The starting design is a 74-residue helical minibinder that lies across the helices of its target, the CRISPR type III-B/RAMP module-associated protein Cmr5. None of these binders has been made or assayed; all structures and effects on binding are computed.

Target sequence: MKTAHEKLASGRWQKLGLCEQLGNIGSEVNRVLHWKDKNKKNFENAVVRTLELFDLTLKDKRWQGRLREVARAREVFLDAVLGDKEYKTSLKDLERYFFYFAYCARQKSSCSES

Starting design: MTYEEIKENREELKKQERKYEGPDFLGGLLDLSKIAKKASPEKREKYKDLIIKLIEGEIPATKEKIEEEIKKIQ

A model of the two together, with the target as the first chain:
């Protein structure tokens, strides 16, 4: 079975706009929250998958000049997951942050989606 | 990479942020999302529009510009 990273790296990820990519990252953050304190293995797998998606976005050359924020969001995510408490931002705060990218993507795609 | 490898390498992963260029307005967008959540329905739509403009690059992602736009809504 292919990982999410392998499926997305096969060309589909590069067809997504930035809002769509960050919206997908937000979906994985939601899965991290969902499995937190419920299933250790699923929680850990969701964290790994979230970082894999971050890597895909960070290496996408279309976003040069805008990647500092994405990298910061990854740092904040790691802080929240690992409990370093360098930031006062929770996983719920990040879920809210990523929601606006998903919202942006849905507004654009609602005219083209059947 | 495994979850345990992430824990062992988290400082190196965090340092990678410095090799990327551009504005860092995550704090500004997080603040805007909190303001929008608490706002009246009319102002919430205006905050949502501002957030989208920042995401799409229509407005410079600087602290001064974000604060200026917030004043226009309040």
């Amino acid at each position: 079975m292919k990982t999410a990273h392998e499926k997305l790296a096969s060309g589909r990820w590069q067809k997504l706009g930035l809002c769509e990519q960050l919206g997908n990252i937000g979906s994985e953050v939601n899965r991290v929250l969902h499995w937190k304190d419920k299933n250790k293995k699923n929680f850990e797998n969701a964290v790994v998958r979230t970082l894999e998606l971050f890597d895909l976005t960070l290496k996408d050359k279309r976003w040069q000049g805008r990647l500092r924020e994405v990298a910061r969001a990854r740092e904040v995510f790691l802080d929240a997951v690992l409990g370093d408490k360098e930031y006062k931002t929770s996983l719920k705060d990040l879920e809210r942050y990523f929601f606006y990218f998903a919202y942006c993507a849905r507004q654009k795609s609602s005219c083209s989606e059947s | 990479m495994t979850y345990e490898e992430i824990k062992e390498n988290r400082e190196e992963l965090k340092k990678q942020e410095r090799k990327y260029e551009g504005p860092d307005f995550l704090g500004g967008l997080l603040d805007l999302s909190k303001i929008a959540k608490k706002a009246s329905p009319e102002k919430r739509e205006k905050y949502k529009d501002l957030i989208i403009k920042l995401i799409e690059g229509e407005i410079p992602a600087t602290k001064e510009k974000i604060e200026e736009e917030i004043k226009k809504i309040q």

Binder helix 1 sets Tyr3, Ile6 and Leu13 against a nonpolar stretch of the target that includes Phe43, Val47, Leu51 and Leu78, while its Arg10 and Lys14 pair with acidic side chains. In the following loop, binder Tyr20 rests on target Leu58, Leu67, Arg68 and Ala71. Binder helices 2 and 3 cover an aromatic patch formed by target Tyr97, Tyr100, Phe101 and Tyr103. Each variant is compared with its parent, the best design at that point.

The variant p.Pro23Trp + p.Lys34Asn is predicted to be neutral. Both original residues only graze the target. Trp23 leans on target Arg66 and makes a backbone hydrogen bond with Glu69, and Asn34 hydrogen-bonds to target Arg96. These additions bring no net gain, and the parent is kept.

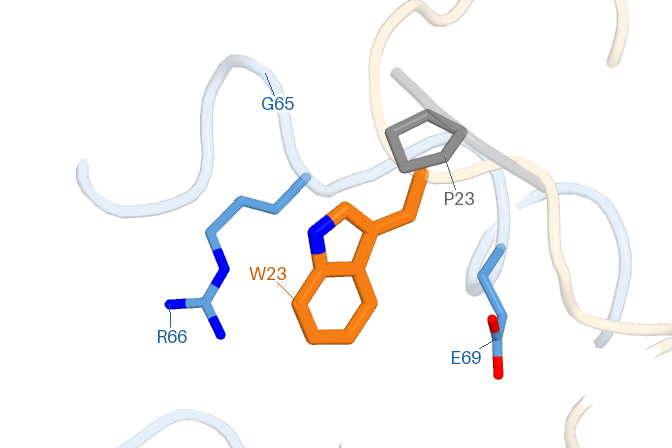
Substitution p.Pro23Trp beside target Gly65, Arg66 and Glu69, with the old side chain gray, the new one orange and target residues blue. Only one of the repeated predictions is pictured each time, with dashes for its possible hydrogen bonds; a bond that most other predictions lack is treated as absent in the text.

With p.Lys7Gln + p.Gly22Tyr, the binder underperforms in silico. In the parent, Lys7 brushes target Leu82, and Gly22 lies near target Gly65 and Arg68. The variant cannot be placed reliably, so its contacts are unknown. The loop may need glycine's small size or flexibility, but either substitution could be responsible.

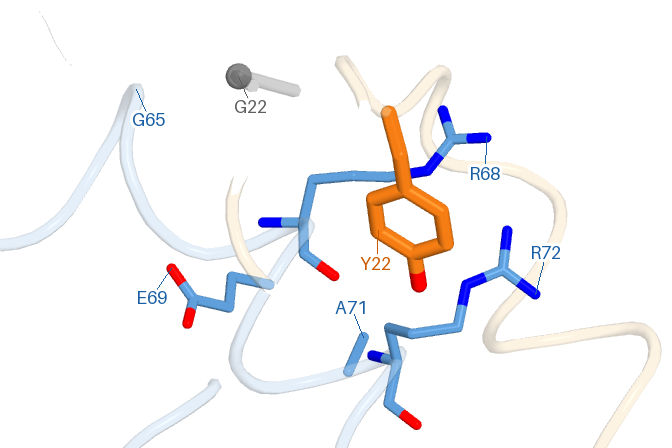
Substitution p.Gly22Tyr, overlaid on the parent complex, with target Gly65, Arg68, Glu69, Ala71 and Arg72.

The pair p.Gln16Phe + p.Lys48Arg is predicted to be tolerated, without benefit. Binder position 16 trades a hydrogen bond to target Arg74 for nonpolar contact with Ala71, possibly an even exchange. Arg48 keeps the lysine's contact with target Tyr103 and also reaches Tyr100. Neither substitution is retained.

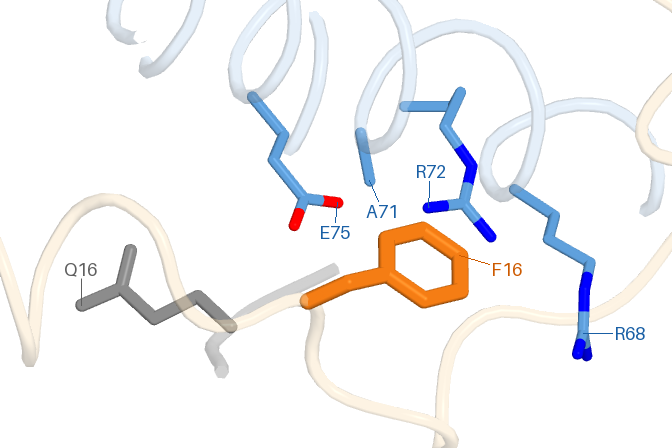
Substitution p.Gln16Phe, with the parent overlaid on the variant complex, near target Arg68, Ala71, Arg72 and Glu75.

Combining p.Arg10Trp + p.Glu21Ala is computed to be unfavorable. Trp10 spreads over target Glu75, Leu78, Asp79 and Leu82 but cannot form the arginine's salt bridge to Asp84. Binder position 21 loses its backbone hydrogen bond with target Arg68. Wider coverage apparently does not make up for these polar interactions.

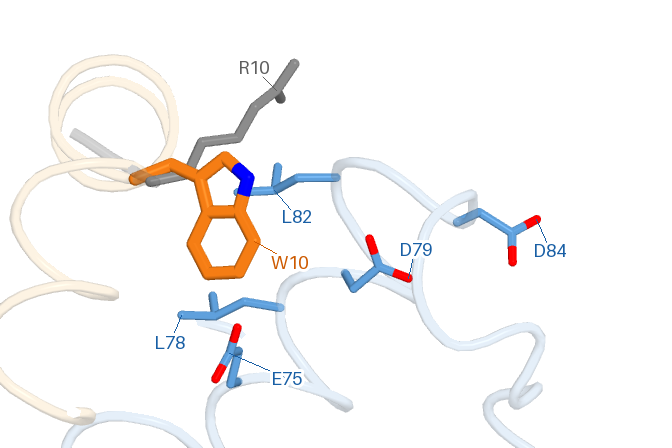
Substitution p.Arg10Trp among target Glu75, Leu78, Asp79, Leu82 and Asp84.

The variant p.Leu29Phe + p.Glu56Asp roughly matches the parent in silico and is not adopted. Phe29 stays against target Tyr97 but leaves Phe101. The shorter Asp56 keeps the salt bridge to target Lys108 while giving up close packing against it and Cys104. The lost contacts seem to cost little here.

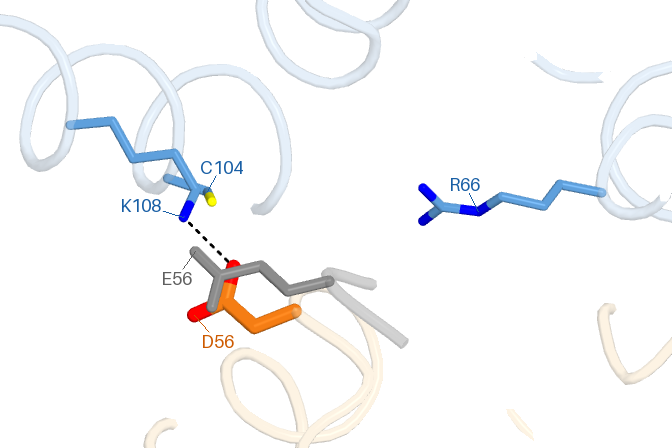
Substitution p.Glu56Asp with target Arg66, Cys104 and Lys108.

For p.Asp24Asn + p.Leu26Ile, the predicted effect is neutral, and the parent stands. Asn24 still touches target Arg72 but has no charge to pair with it. Ile26 remains against target Arg72, Ala73 and Tyr97, loses Val76 and gains a hydrogen bond to Glu69 through the backbone. A similar aliphatic side chain appears to serve in this pocket.

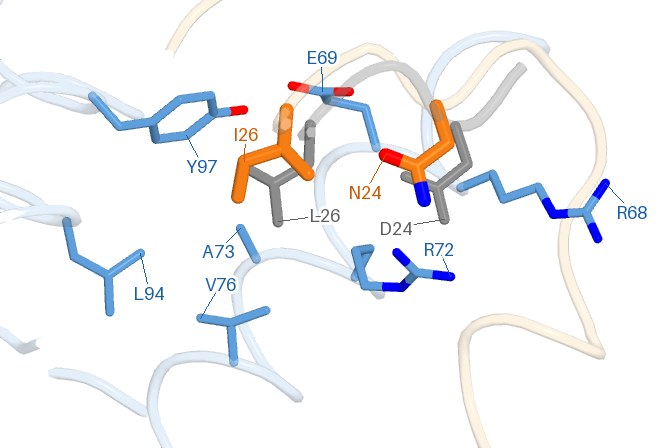
Substitutions p.Asp24Asn + p.Leu26Ile with target Arg68, Glu69, Arg72, Ala73, Val76, Leu94 and Tyr97.

The pair p.Gly22Gln + p.Ile52Trp is predicted to be damaging. No dependable arrangement of the complex emerges. The parent's Ile52 fits against target Tyr103 and Cys104, where tryptophan may be too bulky. However, both variants that replace binder Gly22 lose a well-defined placement, which also casts suspicion on the loop substitution.

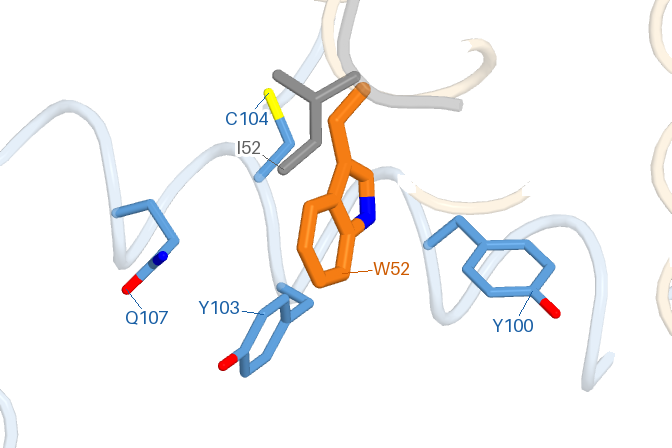
Substitution p.Ile52Trp near target Tyr100, Tyr103, Cys104 and Gln107.

Introducing p.Leu13Pro + p.Glu45Arg is predicted to be deleterious, and leaves the binder's position uncertain. In the parent, Leu13 meets target Leu78, whereas Glu45 hardly reaches target Tyr103. Proline lacks the amide hydrogen that a helix needs, so distortion of helix 1 is a plausible cause, though it is not isolated.

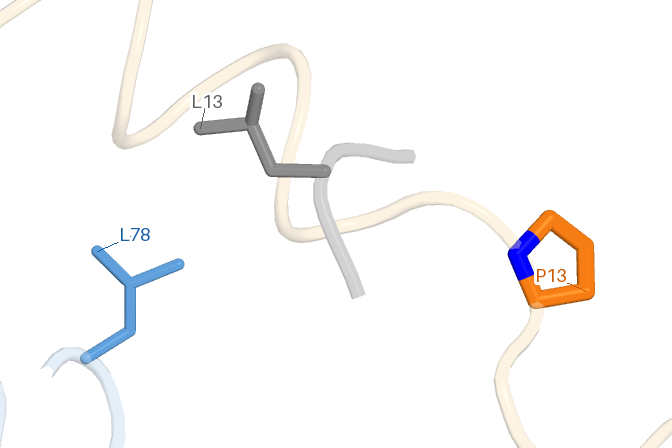
Substitution p.Leu13Pro, overlaid on the parent complex, beside target Leu78.

The single substitution p.Phe25Lys outperforms the parent in silico and is carried forward. Both side chains lie against target Glu69, and a positive charge probably suits that acidic neighbor better than a phenyl ring, although no salt bridge appears in this model. Binder Arg10 also gains a salt bridge to target Glu75 and contact with Leu78, but the same shift accompanies the neutral p.Pro23Trp + p.Lys34Asn.

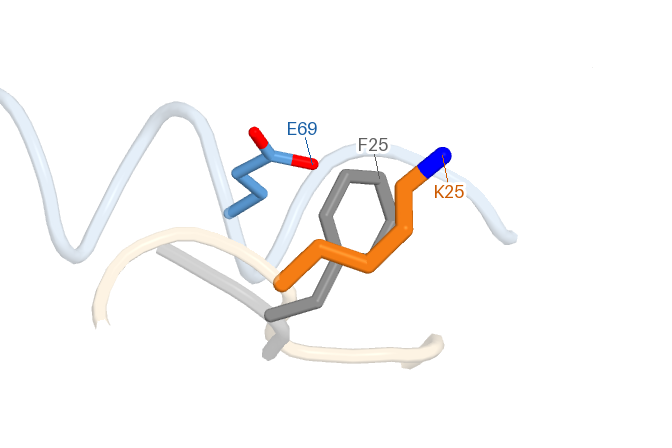
Substitution p.Phe25Lys next to target Glu69.

On this new parent, p.Ala36Glu + p.Glu67Lys is predicted to be advantageous, and both substitutions are kept. Where Ala36 scarcely reaches the target, Glu36 forms a salt bridge with target Arg96 and a hydrogen bond with Tyr100. Binder Lys25 now also forms a salt bridge and a backbone hydrogen bond with target Glu69. Binder position 67, in helix 4, has no consistent target contact before or after. Glu36 is therefore the likelier contributor, but an indirect effect of Lys67 cannot be excluded.

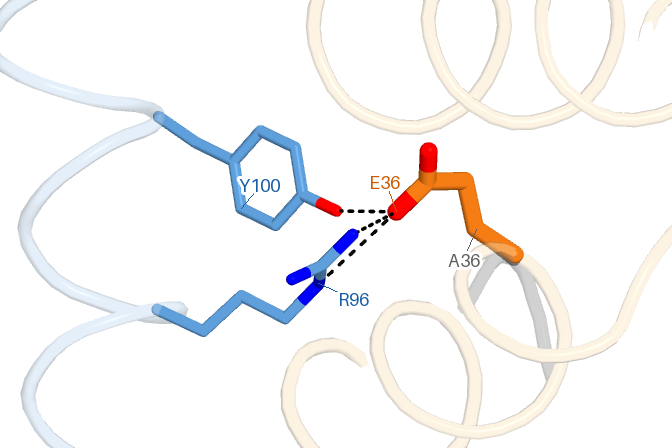
Substitution p.Ala36Glu with target Arg96 and Tyr100.

On its own, p.Tyr20Trp is computed to be strongly unfavorable. Trp20 retains the tyrosine's contacts with target Leu58, Leu67 and Ala71 and adds Arg68. Meanwhile, binder Glu21 loses its backbone hydrogen bond with target Leu67, and binder Lys14 parts from target Glu75. The larger ring may push the loop and the adjoining helix out of position.

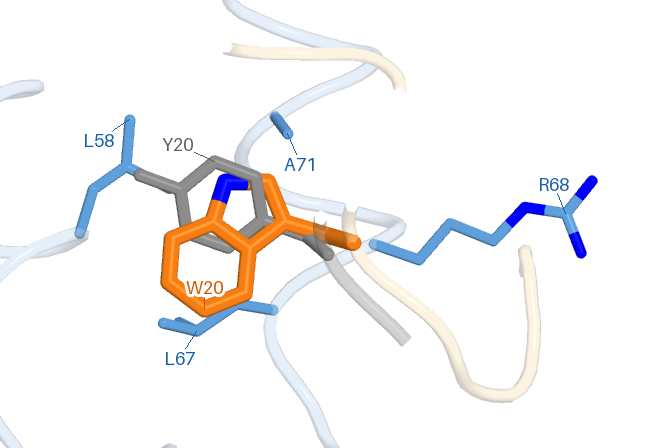
Substitution p.Tyr20Trp among target Leu58, Leu67, Arg68 and Ala71.

The variant p.Tyr3Arg + p.Tyr20Trp underperforms by a wide margin in silico. Trp20 touches the same residues as the tyrosine, but binder position 3 leaves target Phe43, Glu44 and Val47 for Leu82. Binder Ile6 moves there too, abandoning target Val48 and Leu51, which suggests that helix 1 slips. Because p.Tyr20Trp alone carries a large penalty, the cost of Arg3 is unclear.

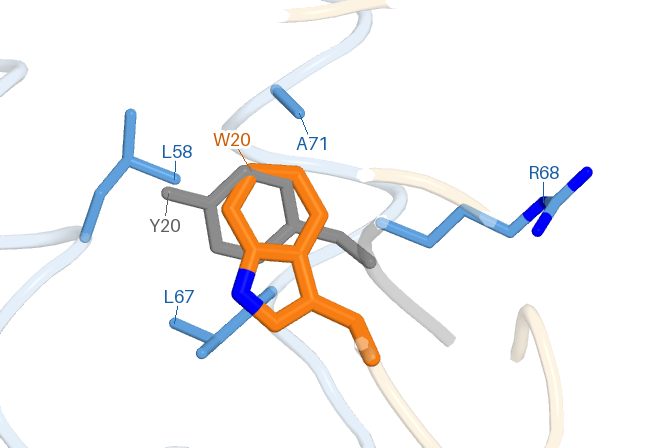
Substitution p.Tyr20Trp in the double variant, with target Leu58, Leu67, Arg68 and Ala71.

Together, p.Leu26His + p.Ser33Ile are predicted to be damaging. Leu26 nestles among target Arg72, Ala73, Val76 and Tyr97, whereas His26 makes only glancing contact with Arg72. Ile33 keeps the serine's neighbors and adds target Tyr97. The likelier problem is that polar histidine leaves a largely hydrophobic pocket unfilled, consistent with the earlier tolerance of isoleucine there.

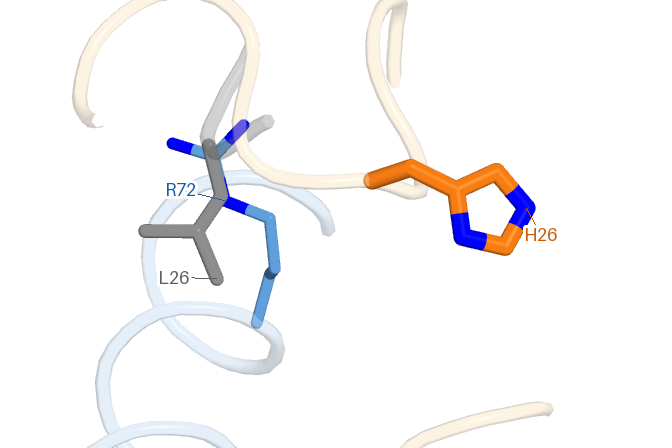
Substitution p.Leu26His, with the parent overlaid on the variant complex, beside target Arg72.

The computed effect of p.Ile6Leu + p.Arg10Ala is unfavorable. Leu6 holds on to target Leu51 but loses Val48. Ala10 gives up the salt bridges to target Glu75 and Asp84 and nearly all contact with Leu78 and Leu82. The loss at position 10 looks more serious, though both substitutions may contribute.

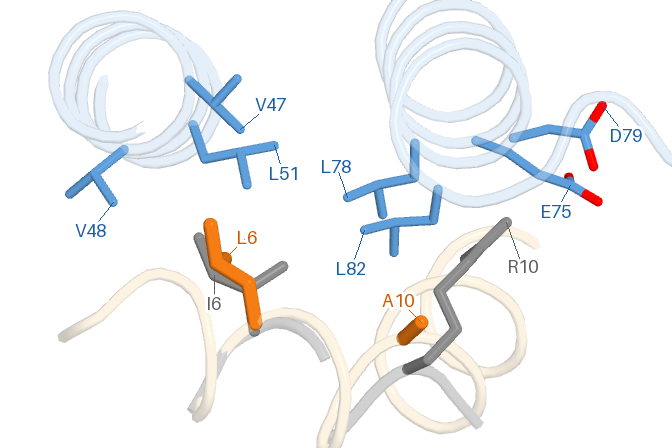
Substitutions p.Ile6Leu + p.Arg10Ala with target Val47, Val48, Leu51, Glu75, Leu78, Asp79 and Leu82.

The pair p.Lys48Leu + p.Glu56Thr is predicted to be highly beneficial, and this variant becomes the parent. Lys48 only skims target Tyr100, while Leu48 settles against both Tyr100 and Tyr103. Thr56 gives up the salt bridge to target Lys108 and keeps only marginal contacts, and binder Leu29 regains target Phe101. A hydrophobic side chain on the tyrosine rings is the most plausible source of the gain, since charged Arg48 reaches the same rings in a neutral variant. Still, neither substitution is examined alone.

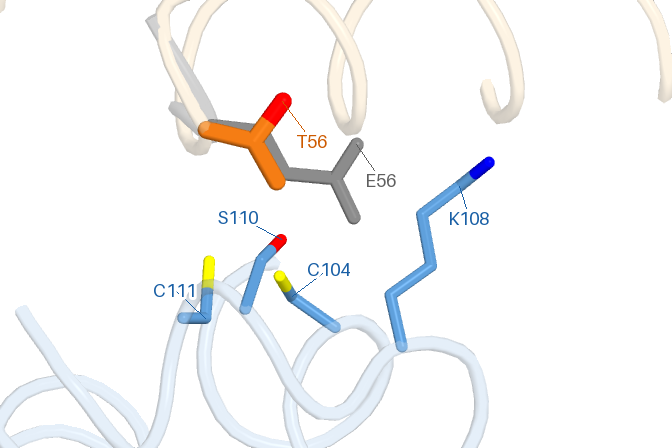
Substitution p.Glu56Thr near target Cys104, Lys108, Ser110 and Cys111.

With p.Arg10Lys + p.Leu29Val, the design greatly underperforms its parent in silico. Lys10 keeps target Asp84 and Leu82 but loses Glu75 and Leu78. Val29 exchanges target Phe101 for Tyr100, and the salt bridge from binder Lys25 to target Glu69 disappears. Lysine may be unable to span the acidic residues as arginine's broad guanidinium group does, although the smaller Val29 could share the blame.

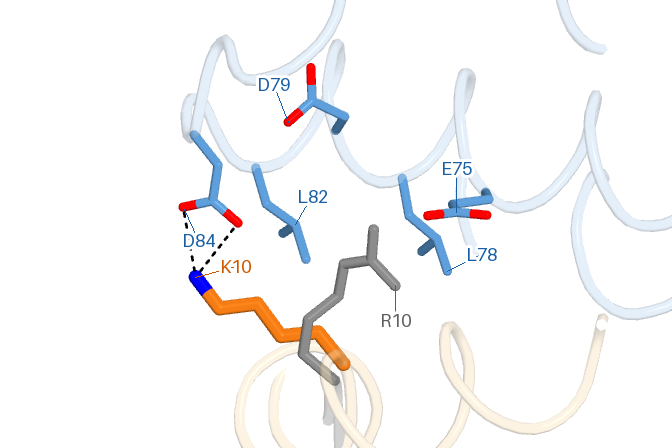
Substitution p.Arg10Lys with target Glu75, Leu78, Asp79, Leu82 and Asp84.

The variant p.Arg10Val + p.Leu48Ile is predicted to be severely deleterious. Val10 preserves contact with target Leu78 and Leu82 but forms no salt bridges, and Ile48 keeps target Tyr103 while losing Tyr100. Binder Glu21 also loses its backbone hydrogen bonds with target Leu67 and Arg68. Both the missing charge and isoleucine's different branching may matter.

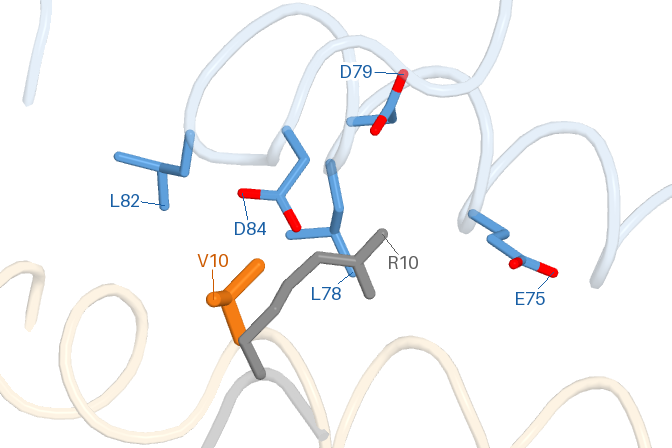
Substitution p.Arg10Val with target Glu75, Leu78, Asp79, Leu82 and Asp84.

The best design overall is p.Phe25Lys + p.Ala36Glu + p.Lys48Leu + p.Glu56Thr + p.Glu67Lys. It far outperforms the starting design in silico, and its interface is modelled with confidence.

Final design: MTYEEIKENREELKKQERKYEGPDKLGGLLDLSKIEKKASPEKREKYLDLIIKLITGEIPATKEKIKEEIKKIQ

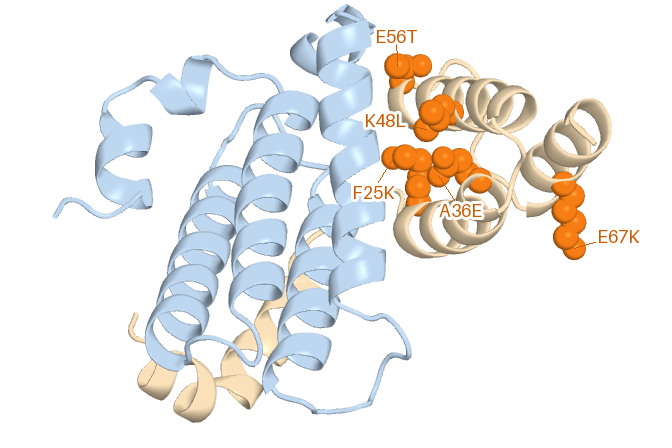
The whole final complex, with the target pale blue, the binder pale orange and side chains that differ from the start as orange spheres.

Against Cmr5, the predictions favor closely fitted hydrophobic side chains bordered by complementary charges. On binder helix 1, Tyr3 and Ile6 cover the target's nonpolar stretch from Phe43 to Leu51. Arginine appears best at position 10, where it pairs with target Glu75 and Asp84 while lying along Leu78 and Leu82. Every variant replacing it fares worse, though each carries a second substitution. In the loop, the models prefer Tyr20, with the Glu21 backbone bonded to that of target Arg66 through Arg68. On helix 2, they favor lysine at 25 facing target Glu69, an aliphatic residue at 26 and probably glutamate at 36 facing target Arg96 and Tyr100. Binder Leu29, Leu48, Ile51, Ile52 and Ile55 cover the aromatic patch, while a salt bridge to target Lys108 seems dispensable.

The predictions argue most directly against tryptophan at binder position 20. With less certainty, they also discourage replacing Arg10 or Gly22, placing histidine at 26 and putting proline in helix 1. Touching more of the target does not in itself improve predicted binding, and a substitution seems to help most when its chemistry matches its neighbors and the loop's backbone hydrogen bonds stay intact.